# Fitting an antibody to a mixed polar and nonpolar surface

A site that mixes charges, exposed backbone and nonpolar side chains poses a chemical problem: a binder must cover the greasy patches while compensating every polar group it takes out of water. Our target, an FeS cluster biogenesis domain-containing protein from Candidatus Yanofskybacteria, presents such a surface to an antibody Fv.

Target sequence: MATLVGEIKGINNPELTIEVTGQAAEEIVKILYKNSARGLRIAVKGGGCSGMEYVIQLENGPHPTDTIFSGQIIIRDHVETYTIVIDPKSSAYVKGLQIDWEISNLSPRLVFKNPNARSSCSCGLSFDPKVKT

Starting Fv: VH: DVQLQESGPSLVKPSQTLSLTCSVTGDDPYGAAISWIRKFPGNRLEYMGYVNDDGNAGYNPSLKSRISITRDTSKNQYYLDLNSVTTEDTATYYCANSGLMYWGQGTLVTVSA VL: DIVLTQSPATLSVTPGNSVSLSCRASQSIINMLHWYQQKSHESPRLLIKYAKHLESGIPSRFRGRGRGTRFRLSINSVETEDFGMYFCQQALYNPATFGGGTKLEIK

Computed backbone of the complex, before any changes:
């Protein structure tokens, strides 16, 4: 099965680019289907391992000012599209961000690698049932 | 491949609870979340809600006060309960997998006094 | 909720001719639009995901296009098995919503 990995440009902000590995894309699609969700919101807050922390939420409808990334992956010969949504304040901190999936003894999780940081930052997926459209 | 089949009564009286079962067999490559959709006379389709394998559910706000979607993992069955029905709830009811790729055959439920 | 407006409501066609069905969204849904076919006494069948992606087993005479608010489903050289209802569905906003459908019937 071919796994597509590469840069994804913001649909309404094409100078902003992220990279999503094939493994991460597959797990994102599974999370979205499991929760009947439309996309995954990623935000940056202070206090993470490089002074900033990535927070993940289910997205039920982006706002007009959000940057939207539309990625594509093939899973078992089915083409799937997923969206990643980033608010304007967080977009300054995600330029060139790489999103990967890591299986470890502790737990599988999304890993966020920022090329402008001294070390990678890892966090588990969290779900907020109060995510609003 | 996944196969879904709806079952339950075809006639329900107003003010009663409509209860339907979705029986699921086969393999779903994206996980085991099941959605309910209904088609009214006149061909209008309405997404009702879902329940996933953790037991978490989400509902169309238009139905939130009246709807409950649950599951029984030991029987691989999923249940729709719609309370306080009126004749406007007459429709064909479908269950479907995540992504709405595979649908059951549908069951017509008529709400009539 | 996102309103999807399908036109025409009914489309009469002689087999062998080509047709195009329209779906318009009340606001941008990017490419998050799916097309379904439903024949009499059958359940909906997914034809196209994400505006243009043909599902496995769907004949290549079906083609989807569009982005934003305007989408079309084309059927090149309609066959007798193609008659029935066609629905679009948006997958960007909750709740998921469907168009009112286009009935494709024999002329």

All structures and outcomes here come from comparing computer-predicted complexes, and none is measured. Binder residues carry the label VH or VL, and unlabelled residues belong to the target. Numbering is sequential along each chain. Each mutant is built on the best design so far.

## 1. VL Y50R

VL Tyr50, in CDR-L2, lies against Glu80 and Thr81, hydrogen-bonding to Glu80 and the Thr81 backbone. In the VL Y50R variant, the predicted bond with the target is far weaker than in the starting design. No reliable binding pose emerges. Arginine could in principle pair with Glu80, but charge apparently cannot replace the fit of the phenol ring.

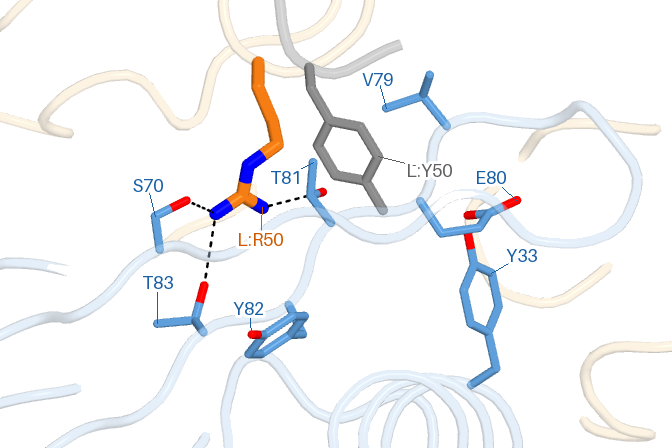
VL Y50R near Val79, Glu80 and Thr81, with the old side chain gray, the new one orange and target residues blue. In every panel, a dashed line is a polar contact in that particular model; a bond that most other predictions lack is treated as absent in the text.

## 2. VH D53L + VL I30V

VH Asp53, in CDR-H2, grazes Lys34, while VL Ile30, in CDR-L1, rests on Ile11 and Ile68. The pair is predicted to leave the Fv a much weaker binder. The model cannot place it with confidence. Losing an acid near Lys34 or shortening a hydrophobic contact could each be responsible.

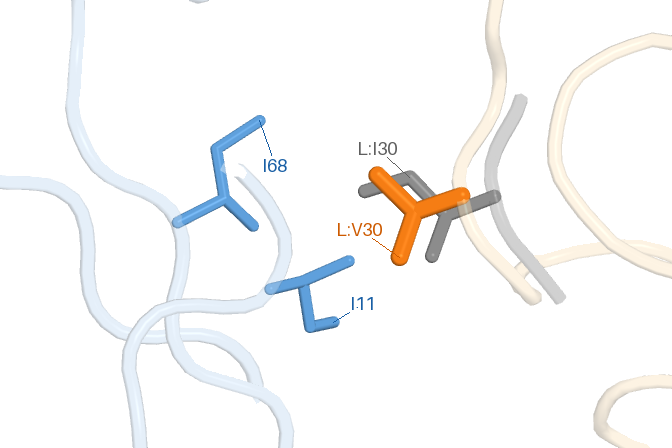
VL I30V beside Ile11 and Ile68.

## 3. VH P29F + VH D53E

VH Pro29, in CDR-H1, touches Arg76, and VH Asp53 only just reaches Lys34. According to the prediction, these mutations make the binder far better at holding the target, and both are carried forward.

VH Phe29 spreads across Lys30, Tyr33 and Arg76. VH Glu53 settles against Lys34, and their backbones share a hydrogen bond. The ring probably buries more surface and the glutamate may seat its loop better, but we cannot apportion the credit.

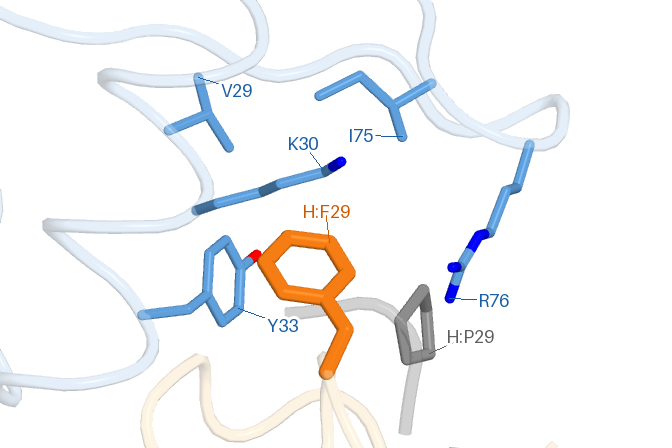
VH P29F among Lys30, Tyr33 and Arg76, with the old binder laid onto the new pose.

## 4. VL A91Y

VL Ala91, in CDR-L3, sits against Arg38. In the VL A91Y variant, modelled binding is weaker than in the best design so far. The tyrosine keeps that contact and hydrogen-bonds to the Ser36 backbone, but CDR-H1 contacts shift and VH Asp27 loses a salt bridge to Arg76. The extra bulk may alter how the whole Fv sits.

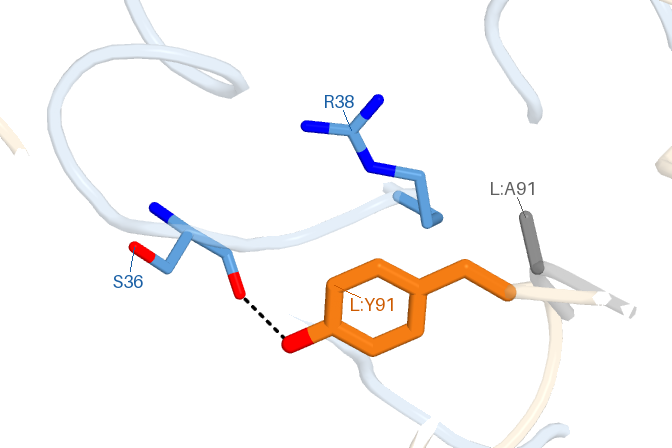
VL A91Y beside Ser36 and Arg38.

## 5. VH Y50I + VL H53M

VH Tyr50, in CDR-H2, contacts Ser36. VL His53, in CDR-L2, touches Val79 and hydrogen-bonds to Gln72. Together the mutations leave the Fv a far weaker binder in the prediction. No dependable complex is obtained. Each replaces a polar ring with a nonpolar chain, and either loss might matter.

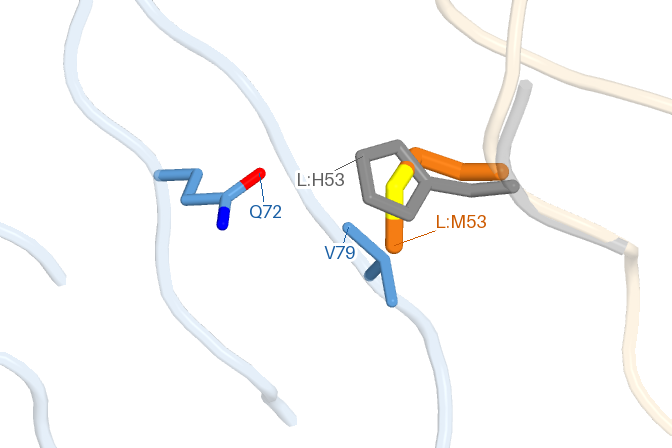
VL H53M near Gln72 and Val79, with the mutant laid onto the earlier design's pose.

## 6. VH G99S

VH Gly99, in CDR-H3, makes only glancing contact with Tyr33. According to the prediction, VH G99S makes the binder about as good at holding the target, so glycine stays. The serine does rest against Tyr33, while several CDR-H1 contacts rearrange. There seems to be room for a small neutral side chain, but little reward.

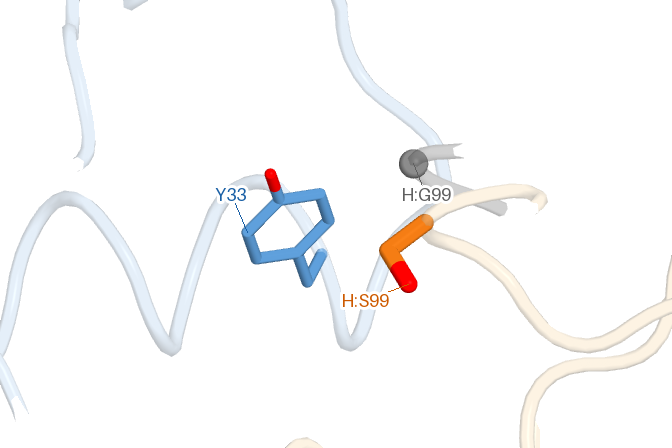
VH G99S next to Tyr33.

## 7. VH S98W

VH Ser98, also in CDR-H3, hydrogen-bonds to the Tyr33 backbone and touches Ser36. In the VH S98W variant, the computed bond with the target is stronger than in the best design so far, and the mutation is kept. The indole lies across Tyr33, Ser36, Ala37 and Arg38. Covering this stretch with an aromatic face probably outweighs the lost hydrogen bond.

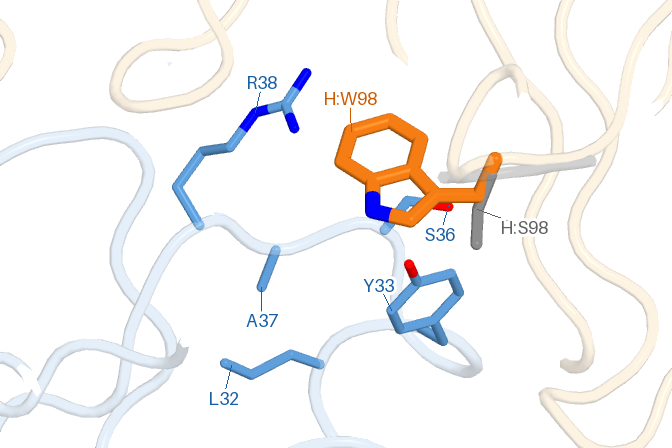
VH S98W with Tyr33, Ser36, Ala37 and Arg38.

## 8. VL Y93I

VL Tyr93, in CDR-L3, covers Gly61 and Pro62 and hydrogen-bonds to the Pro62 backbone. VL Y93I is expected to leave the Fv a much weaker binder. Its placement on the target becomes uncertain. Flat rings pack well against glycine and proline, and a branched aliphatic side chain probably cannot match that shape.

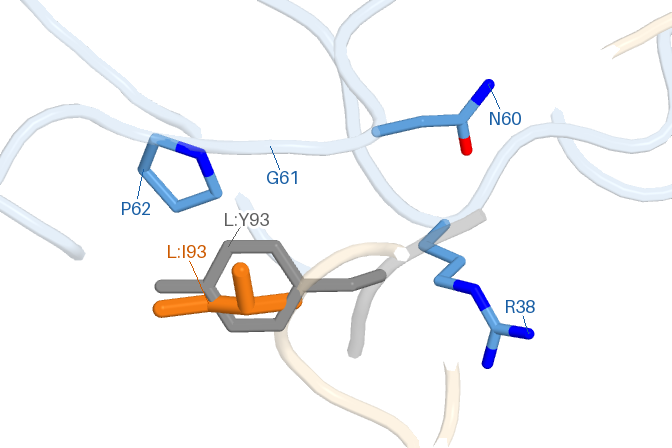
VL Y93I near Asn60, Gly61 and Pro62.

## 9. VH E53Y + VL Y50L

VH Glu53 holds Lys34 through packing and a backbone hydrogen bond. VL Tyr50 spans Val79, Glu80 and Thr81, hydrogen-bonding to Glu80. The prediction has this pair making the binder far worse at holding the target.

VH Tyr53 preserves both interactions with Lys34, whereas VL Leu50 reaches only Thr81. Together with mutant 1, this casts suspicion on the loss of VL Tyr50, although neither mutation is tested alone.

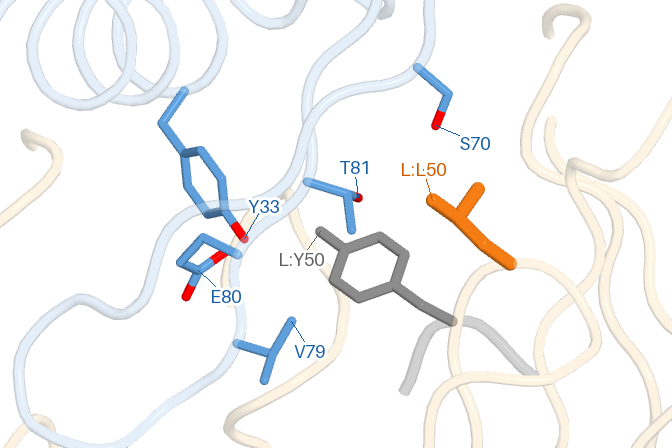
VL Y50L beside Val79, Glu80 and Thr81.

## 10. VH G99D

VH Gly99 still only brushes Tyr33. In the VH G99D variant, predicted binding is far weaker than in the best design so far. Aspartate contacts Tyr33, as serine does in mutant 6, but brings its negative charge close to Glu80. Because serine is tolerated, repulsion is a likelier cause than simply adding a side chain.

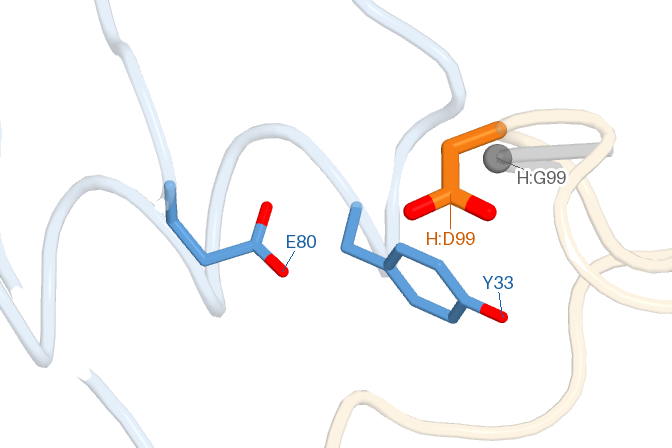
VH G99D with Tyr33 and Glu80.

## 11. VL M32K

VL Met32, in CDR-L1, leans on Thr81. VL M32K leaves the Fv a stronger binder in the model and joins the best design so far. The lysine hydrogen-bonds to Ser70 and Thr81, and the VL Tyr93 backbone gains a hydrogen bond to Arg38. An ammonium group likely suits these hydroxyl-bearing residues better than methionine's thioether does.

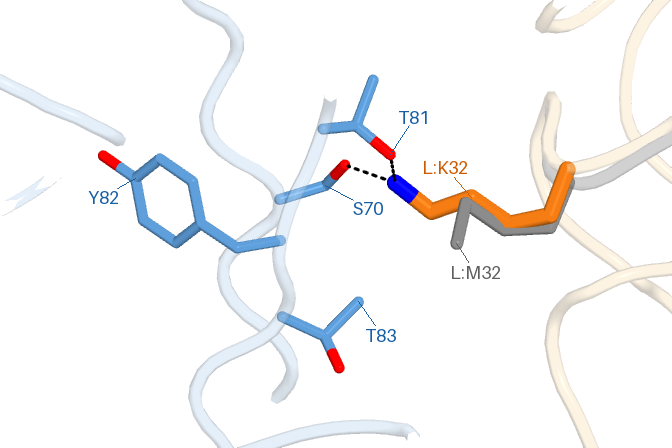
VL M32K near Ser70, Thr81, Tyr82 and Thr83.

## 12. VH M101A

VH Met101, in CDR-H3, rests against Tyr33. According to the prediction, VH M101A makes the binder no clearly better or worse at holding the target, and methionine is retained. Alanine makes no steady contact. The methionine's packing seems dispensable, perhaps because VH Tyr30 and VH Trp98 also cover Tyr33.

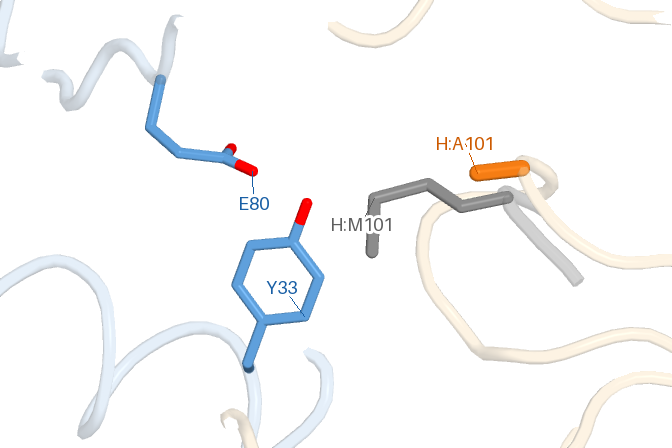
VH M101A near Tyr33 and Glu80.

## 13. VH Y30L

VH Tyr30, in CDR-H1, contacts Tyr33 and Glu80 and hydrogen-bonds to the latter. In the VH Y30L variant, the modelled bond with the target is about as strong as in the best design so far, which stays unchanged. Leucine keeps both packing contacts without the hydrogen bond, suggesting that the hydroxyl adds little here.

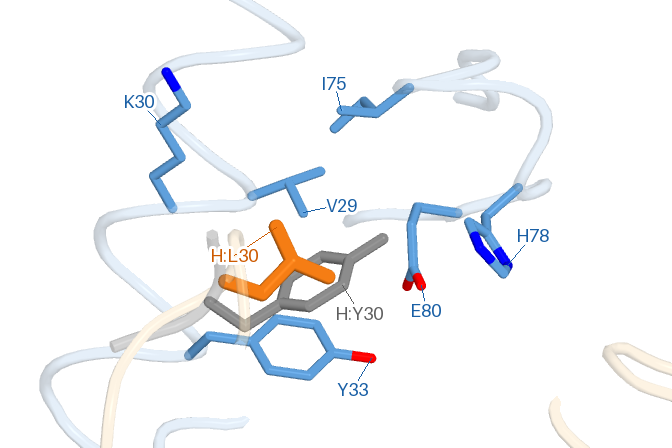
VH Y30L among Tyr33, Ile75, His78 and Glu80.

## 14. VL L92F

VL Leu92, in CDR-L3, touches Pro62. VL L92F is predicted to leave the Fv a roughly equal binder and is not adopted. Phenylalanine meets the same proline and finds no new partner, so the larger side chain apparently buries little additional useful surface.

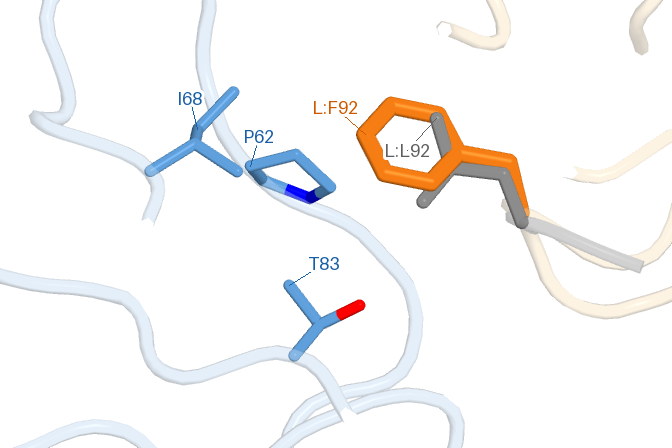
VL L92F near Pro62, Ile68 and Thr83.

## 15. VL K49S

VL Lys49, a framework residue, forms a salt bridge with Glu80 and a hydrogen bond to the Val79 backbone. By the prediction, VL K49S makes the binder much worse at holding the target. The model finds no convincing way to dock it. Serine is uncharged and probably too short to replace either interaction.

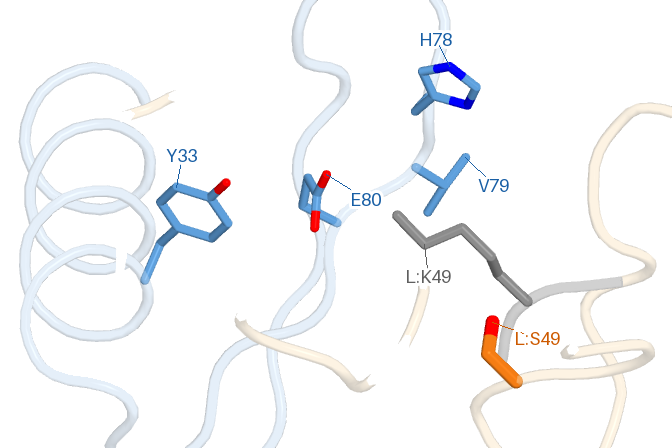
VL K49S beside His78, Val79 and Glu80.

## 16. VL Y93E

VL Tyr93 lies over Gly61 and Pro62, hydrogen-bonds to the Pro62 backbone, and engages Arg38 through its own backbone. In the VL Y93E variant, computed binding is far weaker than in the best design so far.

The Fv takes a different pose, in which VL Glu93 forms a salt bridge with Lys89. As with isoleucine, losing the ring probably undermines the original fit. A new salt bridge alone is poor evidence of progress.

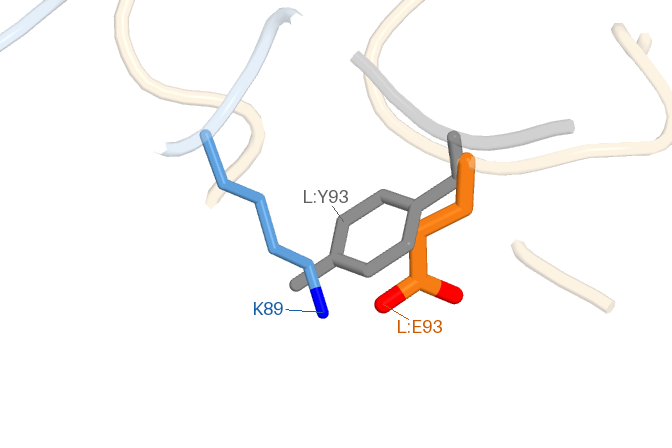
VL Y93E with Lys89, the old binder laid onto the new pose.

## 17. VH W98Y

VH Trp98 covers Tyr33, Ser36, Ala37 and Arg38. VH W98Y leaves the Fv about as good a binder in the prediction, so tryptophan stays. Tyrosine keeps the contacts with Tyr33 and Ser36 and adds a hydrogen bond to the Ser36 backbone, which may offset its smaller footprint.

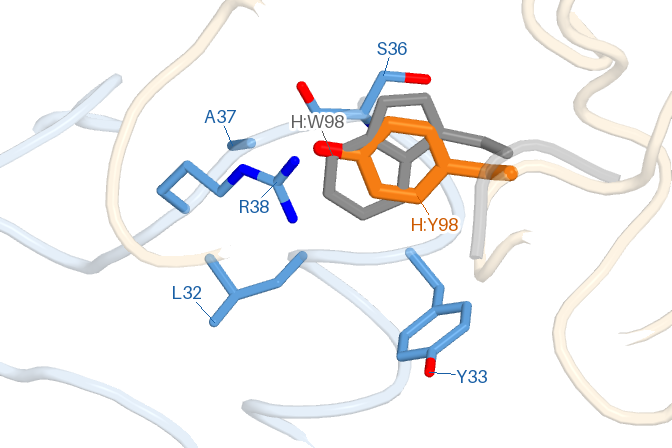
VH W98Y with Tyr33, Ser36, Ala37 and Arg38.

## What this target wants from a binder

The best design overall is mutant 11, carrying VH P29F + VH D53E + VH S98W + VL M32K. It is predicted to bind far better than the starting Fv, and its interface is modelled with confidence.

Final Fv: VH: DVQLQESGPSLVKPSQTLSLTCSVTGDDFYGAAISWIRKFPGNRLEYMGYVNEDGNAGYNPSLKSRISITRDTSKNQYYLDLNSVTTEDTATYYCANWGLMYWGQGTLVTVSA VL: DIVLTQSPATLSVTPGNSVSLSCRASQSIINKLHWYQQKSHESPRLLIKYAKHLESGIPSRFRGRGRGTRFRLSINSVETEDFGMYFCQQALYNPATFGGGTKLEIK

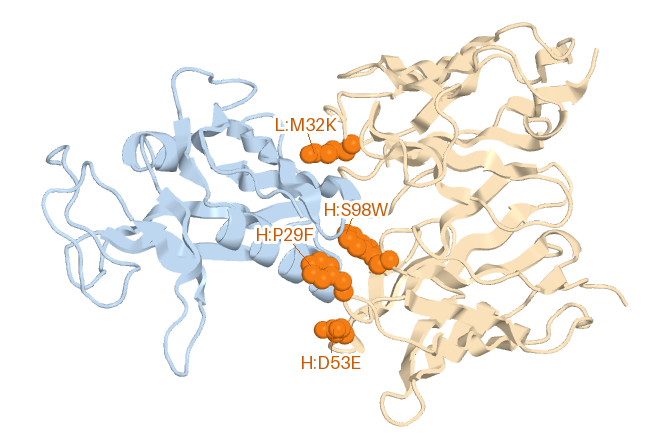
The final complex, with the target pale blue, the binder pale orange and side chains that differ from the start as orange spheres.

On VH, the predictions favor an aromatic side chain at position 98, either tryptophan or tyrosine, over Tyr33 and Ser36. They also favor, as a pair, VH Phe29 against Lys30, Ile75 and Arg76 and VH Glu53 against Lys34.

On VL, they favor a matched set of polar and aromatic partners: VL Lys49 and VL Tyr50 around Glu80, VL Lys32 donating hydrogen bonds to Ser70 and Thr81, and VL Tyr93 over Gly61 and Pro62. Other contacts are more forgiving, since VH Leu30, VH Ala101 and VL Phe92 each change predicted binding little.

The predictions argue against an acid at VH 99 near Glu80, where glycine or serine serves, and against a bulky ring at VL 91. They also disfavor the paired replacements of mutants 2 and 5. Above all, they warn against giving up VL Lys49, VL Tyr50 or VL Tyr93.